Designing a minibinder for an HTH merR-type protein

The target is an HTH merR-type domain-containing protein from Actinomycetes.

Target sequence: MRIGELSRKTGATPRALRYYEEQGLLGAERQSNGYREYAPNAVAMVETIRSLLDMGMPSSLIKDVLPCTVGERSEAACPDLLRQVATLRDDVRRRATRFEMIDASLTSYLTANT

Starting binder sequence: MERNLAILRIADEEQTALKERIKTAQKEFFEGDDDDPDVAKALFETIQDSHAALNASYDVEIAAGEELVEELKQQ

Folding the sequences together gives this model.
Amino acid sequence: MRIGELSRKTGATPRALRYYEEQGLLGAERQSNGYREYAPNAVAMVETIRSLLDMGMPSSLIKDVLPCTVGERSEAACPDLLRQVATLRDDVRRRATRFEMIDASLTSYLTANT
Amino acid sequence: MERNLAILRIADEEQTALKERIKTAQKEFFEGDDDDPDVAKALFETIQDSHAALNASYDVEIAAGEELVEELKQQ
Repeated sequence: MRIGELSRKTGATPRALRYYEEQGLLGAERQSNGYREYAPNAVAMVETIRSLLDMGMPSSLIKDVLPCTVGERSEAACPDLLRQVATLRDDVRRRATRFEMIDASLTSYLTANT
Repeated sequence: MERNLAILRIADEEQTALKERIKTAQKEFFEGDDDDPDVAKALFETIQDSHAALNASYDVEIAAGEELVEELKQQ
């Protein structure tokens, strides 16, 4: 599909799509007439990139993980990359647990002293 | 104890501002209507840097809260 159709289907502006391509996050083939042509899975790739950015994933990790998440490759390395994503999620969980423990401790202190 | 209380007092405002910066930058990056590649780069970097700053702010807040709890146990 052309960049205009990809833009309409994803809600991403052509500027954002061109920047993704420049960063190596999104692939396009140049036609003989100079126009970009995107593969059918480009909609899923753009939506996945947006989700990973929303989570705060570093762009370098997004590049490595993206082929695995959209089914572009089934290499032996993909489970290792998905484990790196799981490590990021575990860091978020660990922060949440530590906050819950602080909350519980302060609540107990207030209960005991009021 | 006063240093840790001061950290905790400002943490929410700092993190709220960073979350709003991320939200605004993401909206402008994804939906903005200019063609300037330097603006696109700046917005993308703002999103990445603001997420890193938000995580650092959480880590500082957690450490301050845990230290406060230990200080209260010493009373």

All the structures and binding effects described here are predicted by computation, and none has been measured.

Are the binder replacements Lys41Ala and Glu66Arg harmful or helpful to the complex? Lys41 rests against target Tyr19, while Glu66 forms a salt bridge with target Arg98 and touches Ile102. The pair is predicted to be harmful, so the starting design remains the parent, the best design so far. Ala41 still reaches target Tyr19 and Arg66 still meets target Ile102, but two positive charges now face each other where the bridge was, a likely source of repulsion.

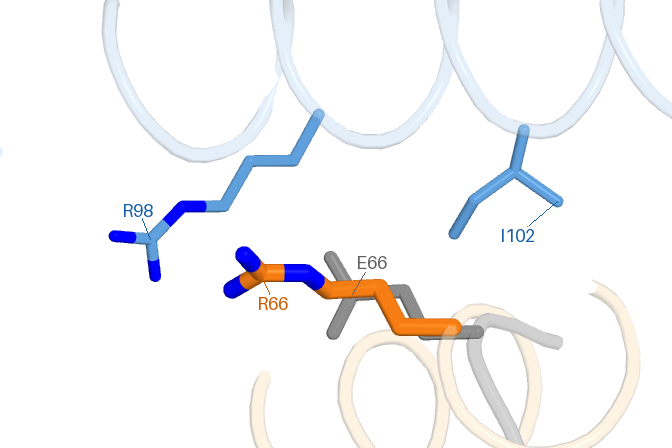
Glu66Arg beside target Arg98 and Ile102, with the old side chain gray, the new one orange and target residues blue. Dashes in these pictures mark polar contacts in a single prediction; the text counts only contacts that most of the models share.

How do Gln48Arg and Tyr58Arg alter the way the binder recognises the target? Gln48 hydrogen-bonds to the target backbone at Met57 and Ser59 and touches Pro58, while binder Tyr58 lies against target Phe99. Predicted recognition worsens, and the parent stays. Arg48 finds no stable partner, Arg58 only grazes target Arg95 and Phe99, and binder Asp34 loses its salt bridge to target Arg15. A positive charge near target Arg95 may be part of the cost.

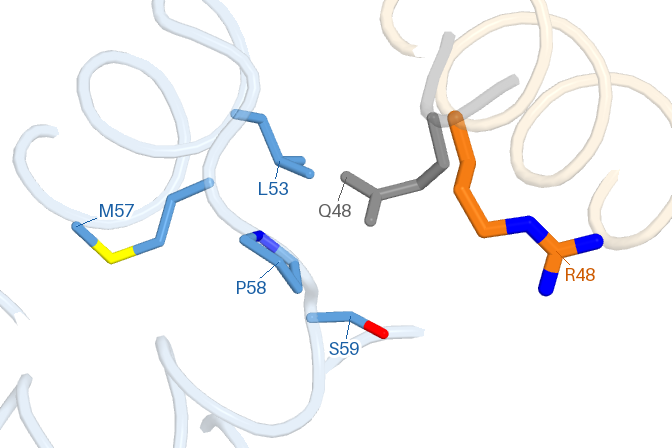
Gln48Arg with target Leu53, Met57, Pro58 and Ser59.

Do Thr46Ile and Ile62Leu improve the binder's affinity? Thr46 has no lasting target contact, whereas Ile62 nestles among target Arg95, Arg98 and Phe99. No, predicted affinity is about steady, and neither replacement is kept. Ile46 is also unengaged, and Leu62 meets the same neighbours as isoleucine, which suggests that these similarly sized hydrophobic side chains fit about equally well.

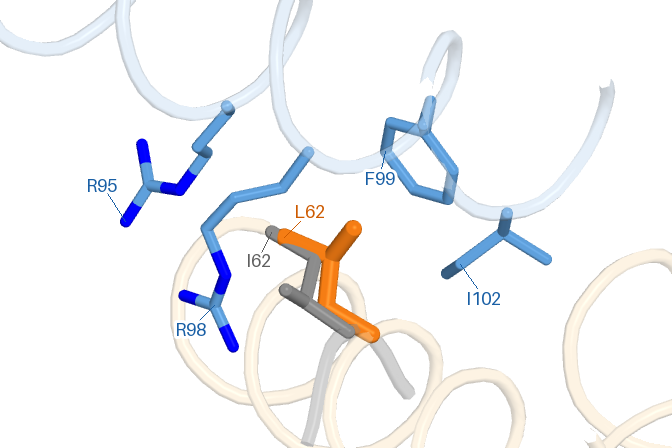
Ile62Leu with target Arg95, Arg98, Phe99 and Ile102.

Should we expect Gln48Pro and Tyr58Leu to boost binding? In the parent, Gln48 bonds to the backbone of the target's Met57 and Ser59, and Tyr58 leans on target Phe99. Yes, a boost is predicted, and this design becomes the parent. Pro48 keeps contact with target Pro58 without those hydrogen bonds, so they appear dispensable. Binder Leu58 meets both Arg95 and Phe99 of the target, perhaps suiting the nonpolar surface of the arginine stem and aromatic ring, though either replacement could supply the gain.

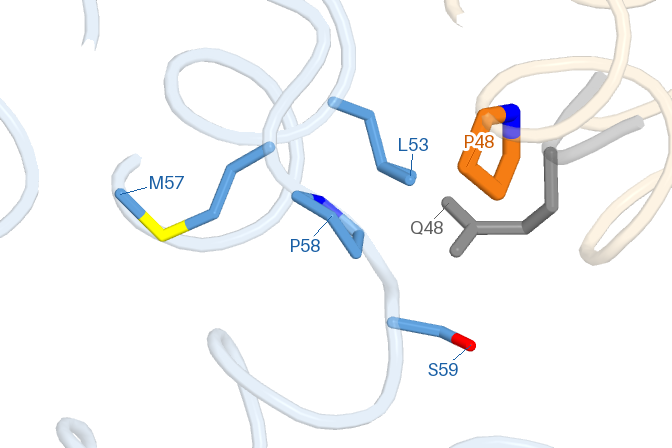
Gln48Pro with target Leu53, Met57, Pro58 and Ser59.

What is the binding outcome of Gln26Met and Ile62Leu? Gln26 hydrogen-bonds to target Asp54, and Ile62 sits against target Arg95, Arg98 and Phe99. Predicted binding improves, and both replacements are carried forward. Met26 lies across target Leu53 and Asp54, Leu62 keeps the old contacts, and binder Gly32 and His51 gain hydrogen bonds, although Asp35 loses its bridge to target Arg18. Since Ile62Leu belongs to an earlier neutral pair, methionine's nonpolar contact is the likelier cause, but it is not tested alone.

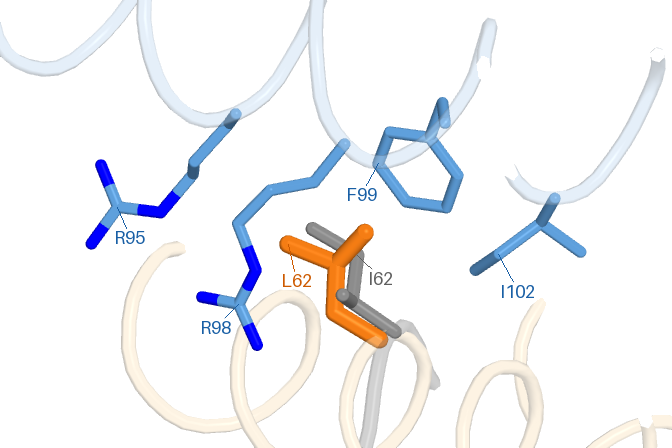
Ile62Leu among target Arg95, Arg98, Phe99 and Ile102.

Is Met26Lys with Asn55Ser an upgrade? Met26 covers target Leu53 and Asp54, and Asn55 rests on target Arg95. No, it is a predicted downgrade, and the parent stands. Lys26 forms a salt bridge with target Asp54 but leaves Leu53, and the shorter Ser55 hardly reaches target Arg95. The new charge pair may not repay the lost packing.

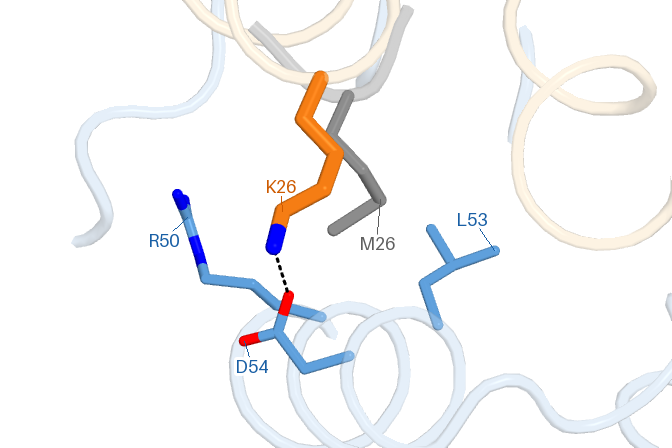
Met26Lys with target Arg50, Leu53 and Asp54.

Are Asp35Ser and Ile47Leu harmful or helpful? Asp35, in the binder's loop, has no steady partner in this parent, while Ile47 touches target Leu53. They are predicted to be very harmful and are dropped. Ser35 merely brushes target Arg15, Leu47 loses target Leu53, and binder Gly32 and His51 each give up a hydrogen bond. Isoleucine's branching may matter here, or serine may unsettle the loop.

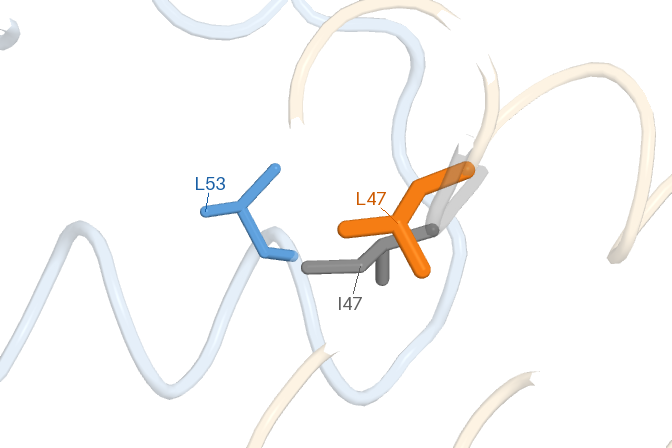
Ile47Leu with target Leu53.

How do Gly32Phe and Leu43Phe alter recognition? The backbone of loop residue Gly32 hydrogen-bonds to target Thr13, and Leu43 just skims target Arg15. Predicted recognition worsens greatly, leaving the parent in place. The variant cannot be placed reliably on the target, so its contacts offer no explanation. Two bulky rings might crowd the region, or the loop might need glycine's flexibility.

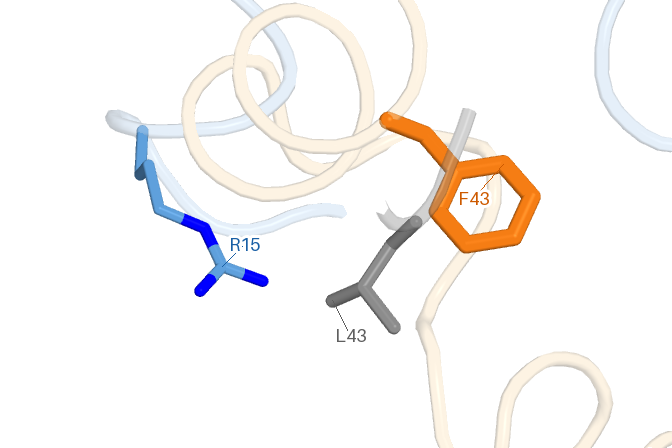
Leu43Phe near target Arg15, with the variant laid onto the parent's pose.

Do Ile10Thr and Phe30Tyr improve affinity? Ile10 makes no consistent target contact. Phe30 sits among target Ala12, Tyr20, Arg50 and Leu53, with its backbone bonded to that of target Thr13. Yes, predicted affinity improves, giving a new parent. Thr10 remains unengaged, while Tyr30 keeps most of the ring's contacts, apart from target Leu53, and adds hydrogen bonds to target Tyr20 and Thr13. A ring with a hydroxyl plausibly suits this partly polar site, though an indirect effect of Thr10 is possible.

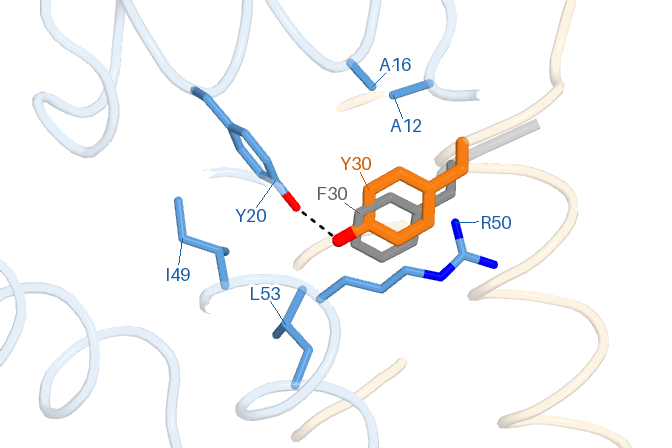
Phe30Tyr with target Ala12, Tyr20, Arg50 and Leu53.

Should we expect Ala40Glu and Leu72Ile to boost binding? Ala40 tucks against target Arg15 and Tyr19, and Leu72 against target Tyr109. No, expect a decline, so the parent is retained. Ile72 keeps its partner, and Glu40 gains a salt bridge to target Arg15 and a hydrogen bond to Tyr20. However, binder Phe29 loses target Ala16 and Tyr19, both of which Glu40 touches, suggesting that the larger side chain displaces a useful ring.

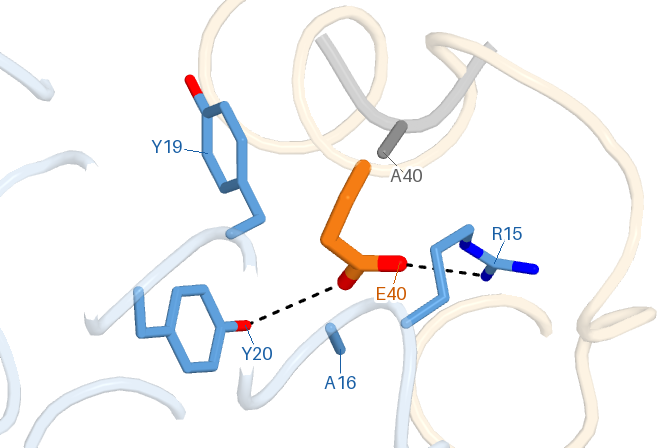
Ala40Glu with target Arg15, Ala16, Tyr19 and Tyr20.

How does binding fare with His51Gln and Leu58Lys? His51 bonds to the backbone of target Asp54 and lies over Gly56, while Leu58 contacts target Arg95 and Phe99. Predicted binding is severely impaired, and neither is kept. Gln51 stays on target Gly56 but loses the hydrogen bond. Lys58 leaves target Phe99 and remains beside the positively charged Arg95. Both losses may contribute.

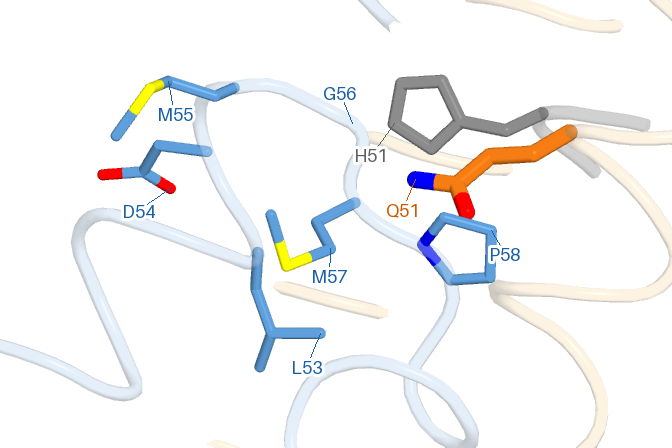
His51Gln with the target stretch from Leu53 to Pro58.

Is Glu45Leu with Glu61Val an upgrade? Glu45 hydrogen-bonds to target Ser59, and Glu61 lies alongside target Phe99. No, the prediction is a downgrade, and the parent stays. Val61 still meets the ring, but Leu45 has no stable contact. Leucine's side chain cannot accept a hydrogen bond, which may explain the decline.

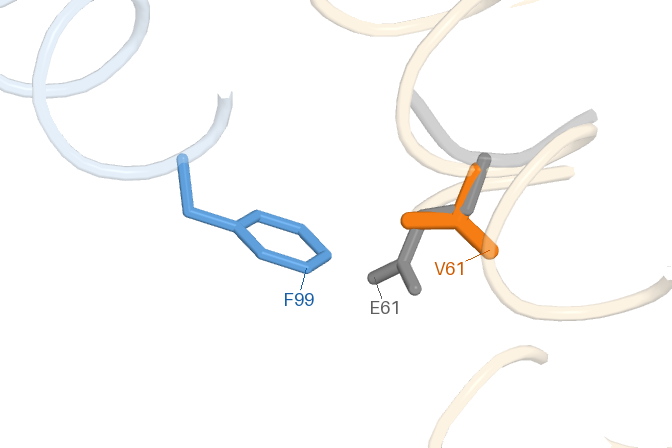
Glu61Val with target Phe99.

Are Glu66Gln and Val69Phe harmful or helpful? Glu66 pairs with target Arg98 and touches Ile102, while Val69 fits against target Ser105 and Leu106. They are very harmful in the prediction and are set aside. Neutral Gln66 loses the salt bridge and scarcely reaches target Ile102, and Phe69 retains only target Ser105. The missing charge and an oversized ring are both plausible causes.

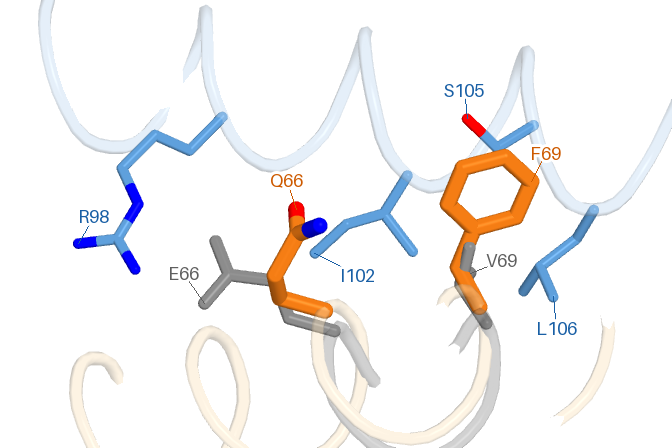
Val69Phe and Glu66Gln with target Arg98, Ile102, Ser105 and Leu106.

How do Pro48Met and His51Phe alter recognition? Pro48 lightly brushes target Leu53 and Met57 through Ser59, and His51 engages the target's Asp54 backbone and Gly56. Modelled recognition worsens sharply, so the parent is unchanged. Met48 makes only glancing contacts, and Phe51 covers target Gly56 without the hydrogen bond. Binder Tyr30 and Gly32 also lose bonds to target Thr13. Taken with the Gln51 variant, this hints that histidine's polar ring matters, though neither trial isolates it.

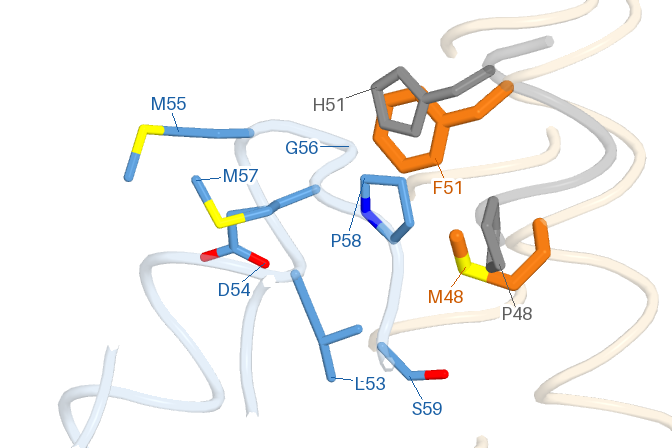
His51Phe and Pro48Met with the target stretch from Leu53 to Ser59.

Do Gly32Gln and Ala40Gly improve affinity? Gly32 bonds through its backbone to target Thr13, and Ala40 touches target Arg15 and Tyr19. No, predicted affinity drops, and both are discarded. The Gln32 backbone bonds to target Arg15 instead, Gly40 makes only faint contact, and binder Asp34 loses its salt bridge. The loop probably shifts, and removing alanine's methyl group may leave a gap.

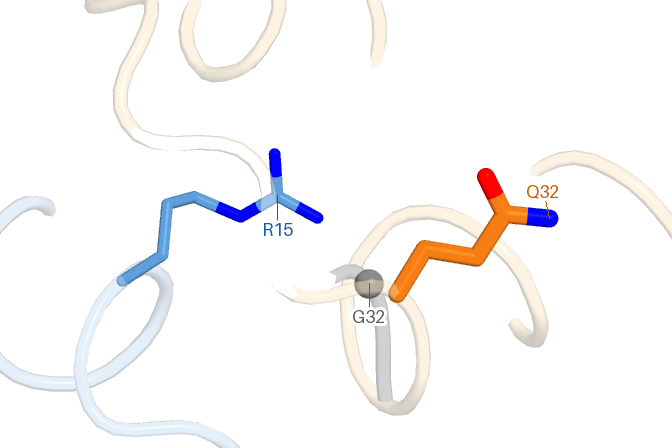
Gly32Gln with target Arg15.

Should we expect Asp59Trp and Glu66Gln to boost binding? Asp59 and Glu66 form salt bridges with target Arg95 and Arg98 respectively. No, expect a steep decline, and the parent remains. Trp59 lies against both arginines and Gln66 still touches target Ile102, but both bridges vanish, as does the contact of binder Leu58 with target Phe99. A large ring seems a poor substitute for the lost negative charges.

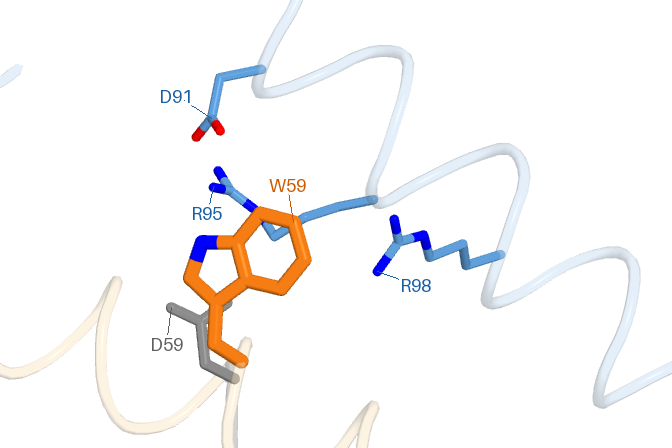
Asp59Trp with target Asp91, Arg95 and Arg98.

The best design carries Ile10Thr, Gln26Met, Phe30Tyr, Gln48Pro, Tyr58Leu and Ile62Leu. It is predicted to bind far better than the starting design, with a confidently modelled interface.

Final binder sequence: MERNLAILRTADEEQTALKERIKTAMKEFYEGDDDDPDVAKALFETIPDSHAALNASLDVELAAGEELVEELKQQ

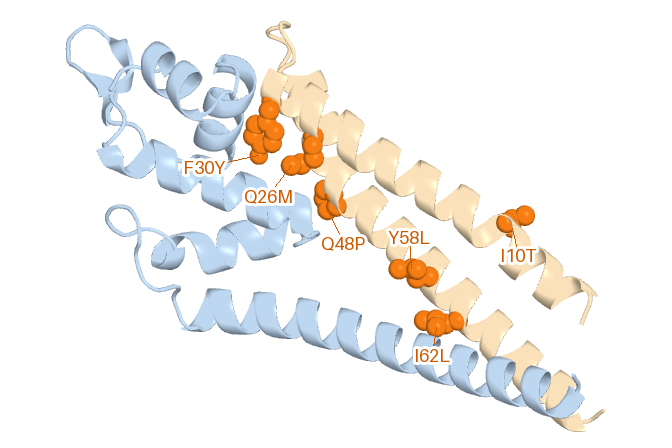
The whole final complex, with the target pale blue, the binder pale orange and side chains that differ from the start as orange spheres.

Because replacements come in pairs, preferences at single positions are inferences. Around target Thr13 to Tyr20, the predictions favor a binder with aromatic Phe29, Tyr30 and Phe44, a small Ala40, and a loop that keeps Gly32 and acidic Asp34. Around target Leu53 to Ser59, they favor nonpolar Met26, Ile47 and Pro48 on the binder, with His51 and Glu45 supplying hydrogen bonds. Along the target helix from Arg95 to Tyr109, they favor moderately sized hydrophobic side chains at binder positions 58, 62, 69 and 72, and acids at 59 and 66 facing the arginines. They disfavor positive charge at binder positions 58 and 66, extra bulk at 32, 40 and 69, and new salt bridges that come at the expense of existing packing.